An aspartate near the end of a helix is the distinctive residue of this site: in the starting model, an antibody Fv surrounds it with two lysines, a tryptophan and an isoleucine. It belongs to our target, a Streptosporangium transcriptional regulator with an XRE-family HTH domain. Every structure and change in binding here is computed, not measured.

Target: MRDITRARQQMGARLKELRLDAKMTGRQLAARYGWQASKVSKLENGRQTPSADDIRSWCDAVQDYSG

Starting Fv: VH: QVQLQESGPGLVKPSETLSLTCTVSGGSIISSSTWLGWIRQPPGKGLEWIGSIIVGVNTSYNPSLKSRVTISVDTSKNQFSLKMNSMTAADTAVYYCARKDYRPVRIGGRIRYRGIEYWGQGTLVTVSS VL: QSALTQPPSVSGAPGQRVAISCTGSSAIIGVFFLVHWYQQLPRTAPKLLIYGNDERASGVPDRFSGSQSGTSASLVITGLQPEDEADYFCQSLDVSLKAKVFGTGTKVTVL

Computed backbone of the complex, before any changes:
């Protein structure tokens, strides 16, 4: 079994947890950075690998919205 | 041009409530994308985020403090405030108010991520019997 | 308590190079860490120095630089000056606290 798909799914799940803990919708996060509506769900479900800028943007947004 | 100034008592008795106010000049606290925060620093120690507010959006608190902390805003006075209940000697610290513009700015294909740009000069609060 | 670890102190002679590490503990955050750096001169408020890992704030000399790799970020001061003697703090997101956190702080001493 390859670990790449599992690692991507684990990364996506952790990104989703961070967004949900900050009480942000996927739409809010996508709108903040001008992303396509589906990008957040693809990253969170492990269907797409996040870039370094995607992760930085996630951290940036979560730091401001957390609560 | 934006300036922040803390005001409030320098001495608080144990078990009492601290109330601090931050007055903002040179910029409205209700401008879109404004983040307002409170940070403290015990003498000779590091910085601790207490909590923050994005006006009209959400208020966030440090989990270790949230049971006794309230942040509020008075838009008519361009002020925001910190209330912290049940003060103890461990809460003796310099208290800073802070501000940032939290909206990312895209220039070409690059995103500029914001840090905390504006800090008050700090006010020492001593908790003493 | 802080999830961002820094050395307690570093020192150097004028003109030398010093480096300050900042290490996070989250697997997701530790891969592509977003860090800001603050300088705190004695008896003053912190001042934003580096934002977004590597961008200098307005008025910050180019002898200050930031970088990030893996679970670490680094602040480097080249050409060390007496006025650089200060405390330096990194700041990021702590995944376990789900909160904005500052590093433990590093005192830079100019010999």

Numbering runs sequentially along each chain. Binder residues carry VH or VL, and unprefixed residues are the target's. Each step modifies the parent, the best design so far.

Q: How would you describe the impact of VH P104Y + VL L34Y on binding?

A: Negative, most likely. In the parent, VH Pro104 rests against Arg32 and Tyr33, while VL Leu34 fits against Arg56, Cys59 and Asp60. Tyrosines may be too bulky here, but the variant has no reliable pose to check.

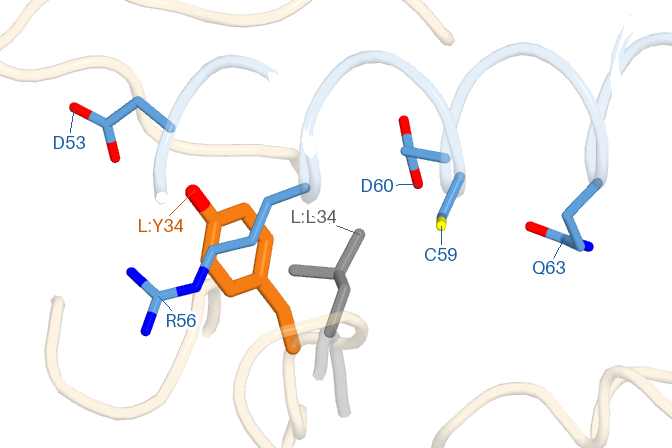
VL L34Y near Arg56, Cys59 and Asp60, with the old side chain gray, the new one orange and target residues blue. Dashes in these pictures mark polar contacts in a single prediction; the description keeps to bonds found in a majority of the models.

Q: Is VL L34R + L93K expected to increase affinity for the target?

A: No; a large decrease is expected. Both leucines lie along one target helix, with VL Leu93 meeting Val62 and Gln63. Burying charges in their place is plausibly costly, though no dependable pose emerges.

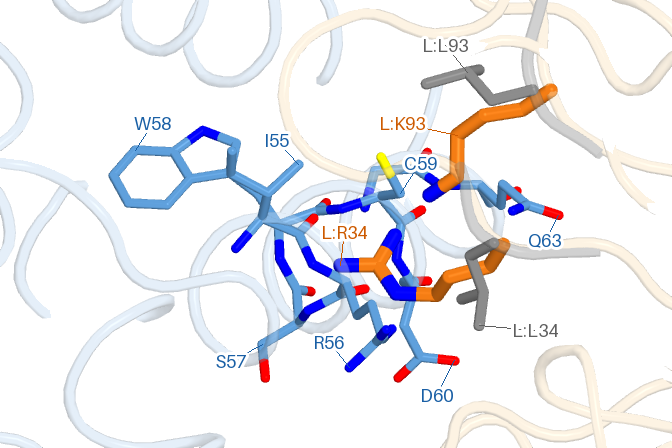
VL L34R + L93K overlaid on the parent's pose, beside Cys59, Asp60, Val62 and Gln63.

Q: Suppose someone swapped in VH S60A + VL V31L. Would that be an upgrade for binding?

A: Yes, a predicted upgrade, and both swaps carry forward. VH Ala60 trades serine's hydrogen bond to the Ser66 backbone for simple packing. VL position 31 has no persistent contact before or after, while VL Lys100 picks up Gly67. Either swap could be responsible.

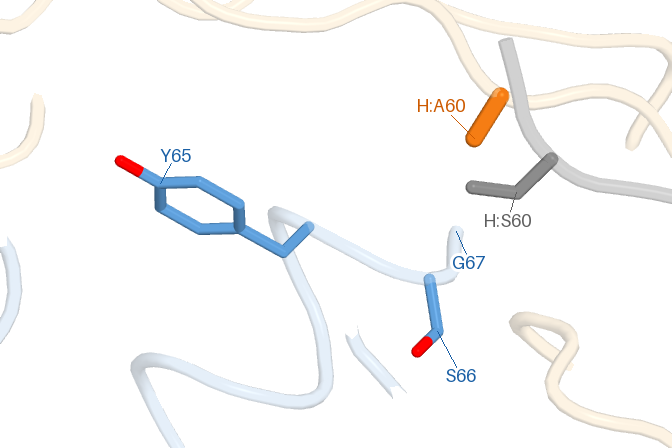
VH S60A beside Tyr65, Ser66 and Gly67.

Q: Would the VH Y102D variant be a stronger or a weaker candidate for binding?

A: Much weaker, by the prediction. VH Tyr102, in CDR-H3, leans on Arg32. Aspartate might seem a natural partner for arginine, yet the variant cannot be placed confidently. The ring's broad surface probably matters more than an opposite charge.

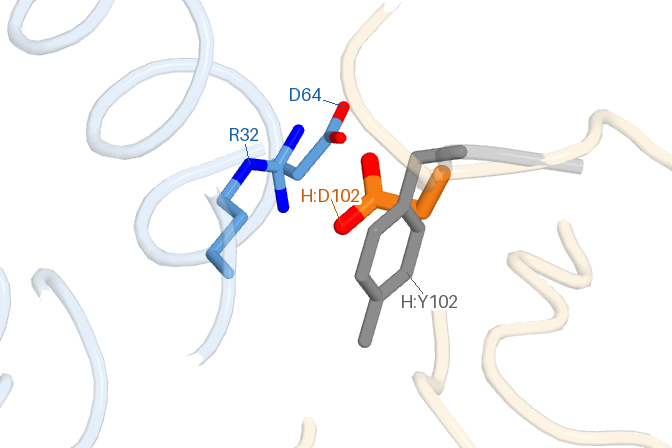
VH Y102D overlaid on the parent's pose, near Arg32 and Asp64.

Q: How would you describe the impact of VL K98R + K100Q on binding?

A: Strongly negative, the model suggests. VL Lys98 touches Asp21, and VL Lys100 forms a salt bridge with Asp64 and contacts Gly67. Neutral glutamine cannot keep that charge pair, a plausible cost, but there is no trustworthy pose and the arginine may contribute.

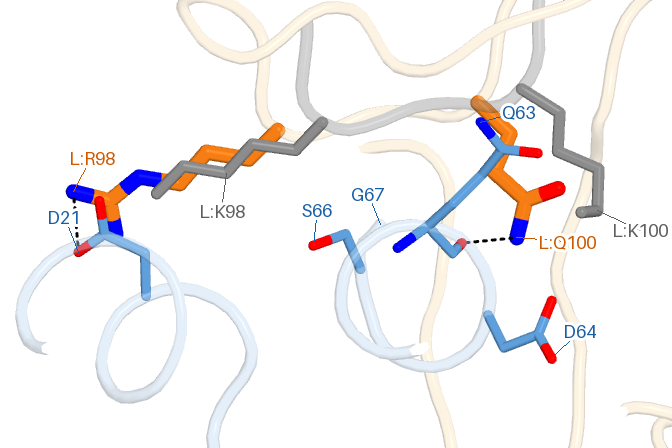
VL K98R + K100Q with Asp21, Asp64 and Gly67.

Q: Is VH R114S + VL V95S expected to increase affinity?

A: Yes, an increase is expected, and this becomes the parent. VH position 114 only grazes Asp60 either way. VL Ser95 gives up valine's packing against Leu18 and just brushes Arg14. Elsewhere, VH Tyr102 gains Tyr33 and the VL Ala27 backbone bonds to Arg14, while VL Lys100 loses its salt bridge. Smaller side chains may let the loops resettle.

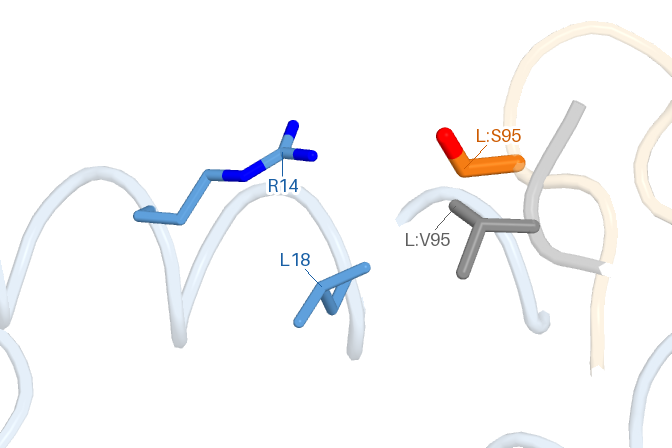
VL V95S near Arg14 and Leu18.

Q: Suppose someone swapped in VH I111T. Would binding get an upgrade?

A: Yes, a large predicted upgrade, which carries forward. The isoleucine skims Asp53 and Ser57, the threonine only Asp53. The gains appear next door in CDR-H3: VH Arg112 meets Tyr33, VH Tyr113 hydrogen-bonds to Arg56, and the VH Ser114 backbone bonds to Asp60, although VH Trp49 and VH Ile54 lose contacts. A smaller, polar residue may help the loop settle on this polar helix face.

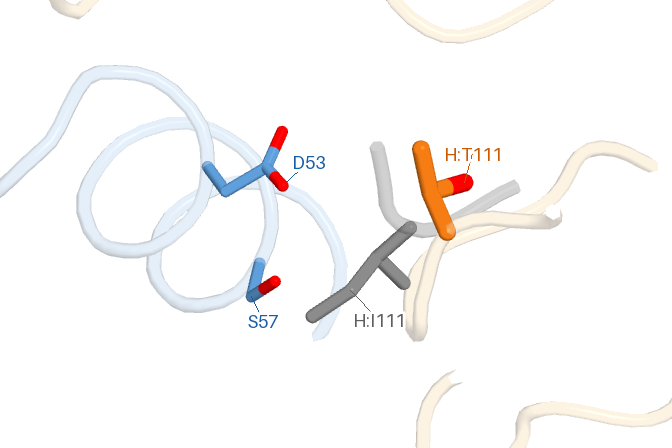
VH I111T beside Asp53 and Ser57.

Q: Would VH K100H + R112W make a stronger or a weaker candidate?

A: Far weaker, as modelled. VH Lys100 bridges to both Asp60 and Asp64, whereas histidine manages just a hydrogen bond to Asp64. VH Trp112 loses arginine's hold on Tyr33. A shorter, mostly neutral histidine probably suits the acidic patch poorly, though both losses could matter.

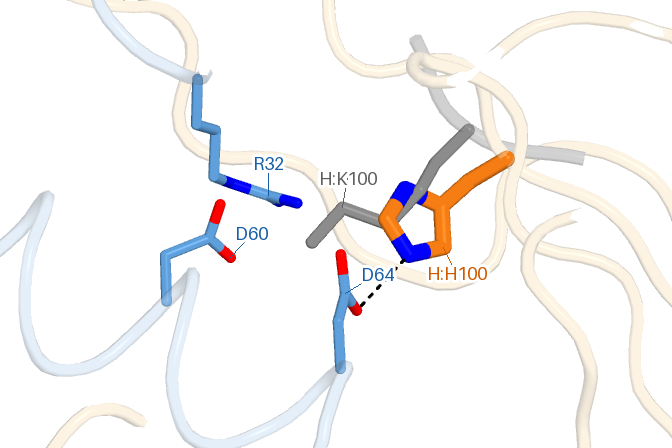
VH K100H among Arg32, Asp60 and Asp64.

Q: How would you describe the impact of VH W35H on binding?

A: Sharply negative, in the prediction. Histidine still touches Asp64 from CDR-H1, but the pose shifts, and CDR-H3 contacts with Tyr33 and Arg56 are lost. Tryptophan's larger ring may brace the whole arrangement.

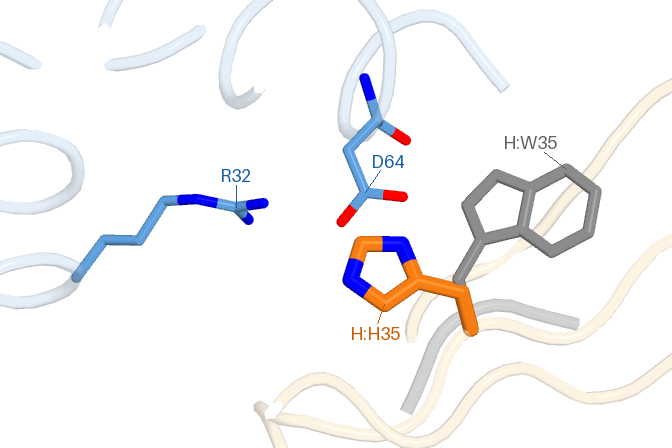
VH W35H near Arg32 and Asp64, with the parent overlaid on the new pose.

Q: Is VH Y102K + VL G52M expected to increase affinity?

A: No; a steep decrease is expected. VH Lys102 bonds to the Arg32 backbone but abandons the ring's packing against Arg32 and Tyr33. VL Met52 lies against Arg56 and Asp60, replacing glycine's backbone hydrogen bond to Arg56. The new contacts apparently do not repay the old ones.

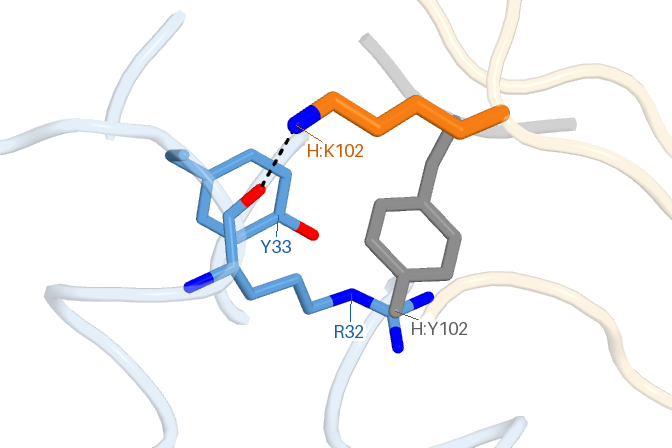
VH Y102K beside Arg32 and Tyr33.

Q: Suppose someone swapped in VL F32I. Would that be an upgrade?

A: No, a major predicted downgrade. VL Phe32, in CDR-L1, nestles between helices among Met11, Arg14, Leu15, Leu18, Ile55 and Cys59. Isoleucine makes no lasting contact. This largely hydrophobic pocket seems to need the ring's reach and shape as well as its greasiness.

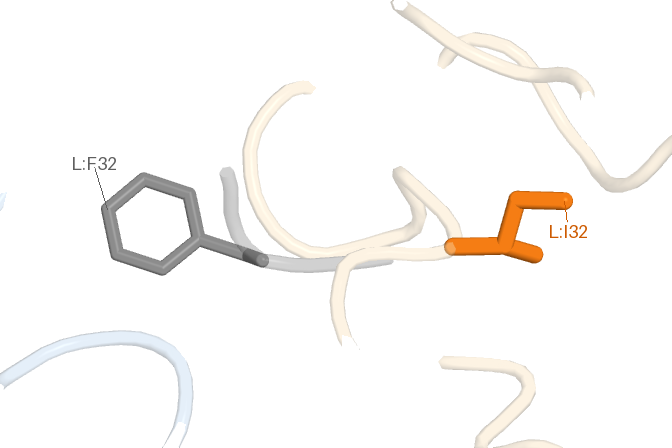
VL F32I, with the parent overlaid on the new pose and no target residue close enough to draw.

Q: Would VH S52A + Y61F be a stronger or a weaker candidate?

A: Much weaker, the model says. Each swap removes a hydroxyl from CDR-H2, ending faint contacts with Asp64 and Gly67, respectively. Those hardly explain so large a drop, although CDR-H3 also loses hydrogen bonds to Arg56 and Asp60.

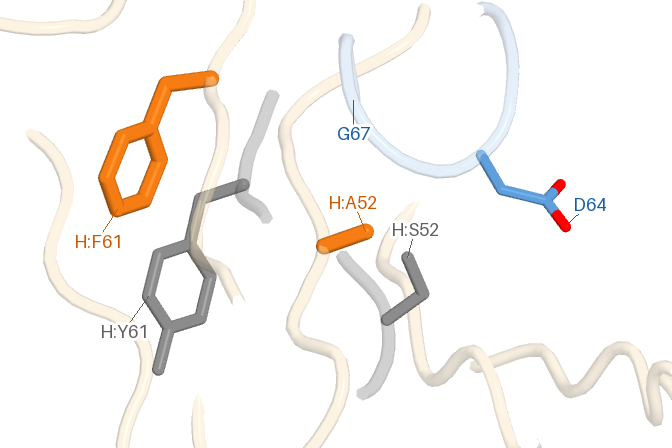
VH S52A + Y61F with Asp64 and Gly67.

Q: How would you describe the impact of VH Y102E + VL L34F on binding?

A: Very negative, by prediction, with no convincing pose. Glutamate removes the ring that covers Arg32 and Tyr33, and phenylalanine may crowd the spot where VL Leu34 meets Cys59 and Asp60. Both echo earlier steps, but their effects cannot be separated.

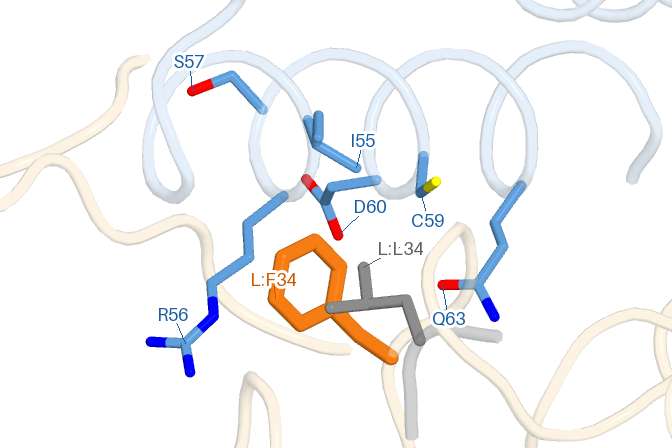
VL L34F beside Arg56, Cys59, Asp60 and Gln63.

Q: Is VH Y61T + S114R expected to increase affinity?

A: No; a large decrease is expected. VH Thr61 loses a glancing contact with Gly67. Restoring VH Arg114 leaves only a light touch on Asp60 where serine's backbone made a hydrogen bond, and neighboring contacts go too. The longer side chain may unsettle CDR-H3, but it is not tested alone.

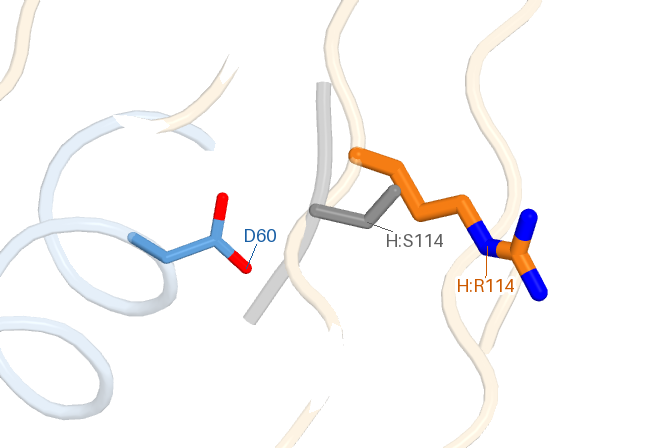
VH S114R next to Asp60.

Q: Suppose someone swapped in VH A60N. Would that upgrade binding?

A: No, the model gives a big downgrade. Asparagine bonds to the Tyr65 backbone and touches Ser66, but alanine's contact with Gly67 disappears, as do CDR-H3 contacts with Tyr33 and Arg56. The added hydrogen bond seems to come at the expense of the wider fit.

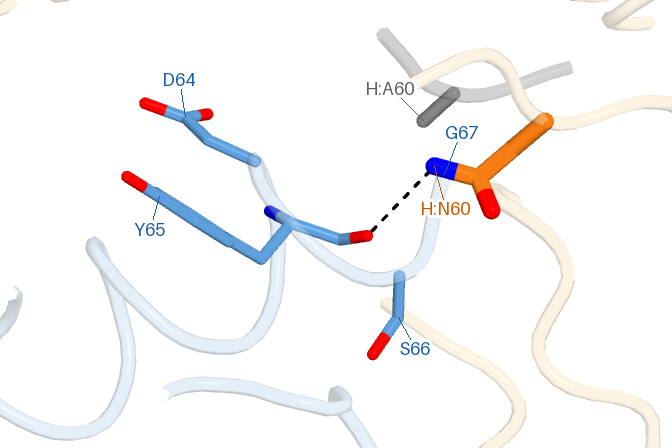
VH A60N with Tyr65, Ser66 and Gly67.

Q: Would VH S114Y + VL S92D be a stronger or a weaker candidate?

A: Far weaker, as computed. VH Tyr114 loses the backbone bond to Asp60, while VL Asp92 gains one to Gln63. The salt bridge from VH Arg106 to Asp53 also breaks. Bulk in CDR-H3 or extra negative charge near an acidic surface could be responsible.

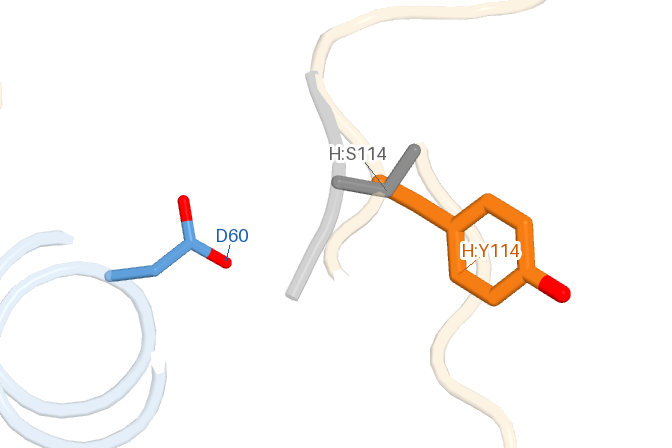
VH S114Y next to Asp60.

The best design overall comes from the seventh step. It carries VH S60A + I111T + R114S and VL V31L + V95S, and is predicted to bind far better than the start, with a confidently modelled interface.

Final Fv: VH: QVQLQESGPGLVKPSETLSLTCTVSGGSIISSSTWLGWIRQPPGKGLEWIGSIIVGVNTAYNPSLKSRVTISVDTSKNQFSLKMNSMTAADTAVYYCARKDYRPVRIGGRTRYSGIEYWGQGTLVTVSS VL: QSALTQPPSVSGAPGQRVAISCTGSSAIIGLFFLVHWYQQLPRTAPKLLIYGNDERASGVPDRFSGSQSGTSASLVITGLQPEDEADYFCQSLDSSLKAKVFGTGTKVTVL

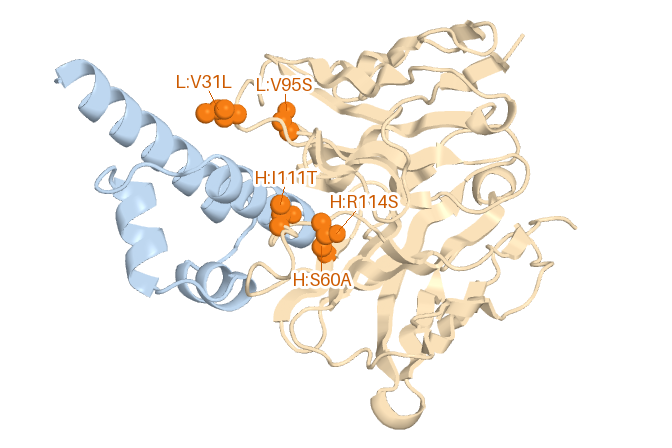
The final complex, with the target pale blue, the binder pale orange and side chains that differ from the start as orange spheres.

So what does this target want? The predictions favor aromatic rings at three anchors: VL Phe32 in the hydrophobic pocket, VH Tyr102 against Arg32 and Tyr33, and VH Trp35 against Asp64. On the less direct evidence of paired swaps, they favor keeping VH Lys100 and VL Lys100 at the acidic patch of Asp60 and Asp64, and an aliphatic VL Leu34 over Cys59.

Around those anchors, they favor small residues: VH Ala60 by the target's tail, and VH Thr111 and VH Ser114 in the loop that lays VH Tyr113 along the helix. They argue against shrinking the rings or replacing them with charges, against aromatic or charged residues at VL position 34, and against buying one new hydrogen bond at the cost of the CDR-H3 fit.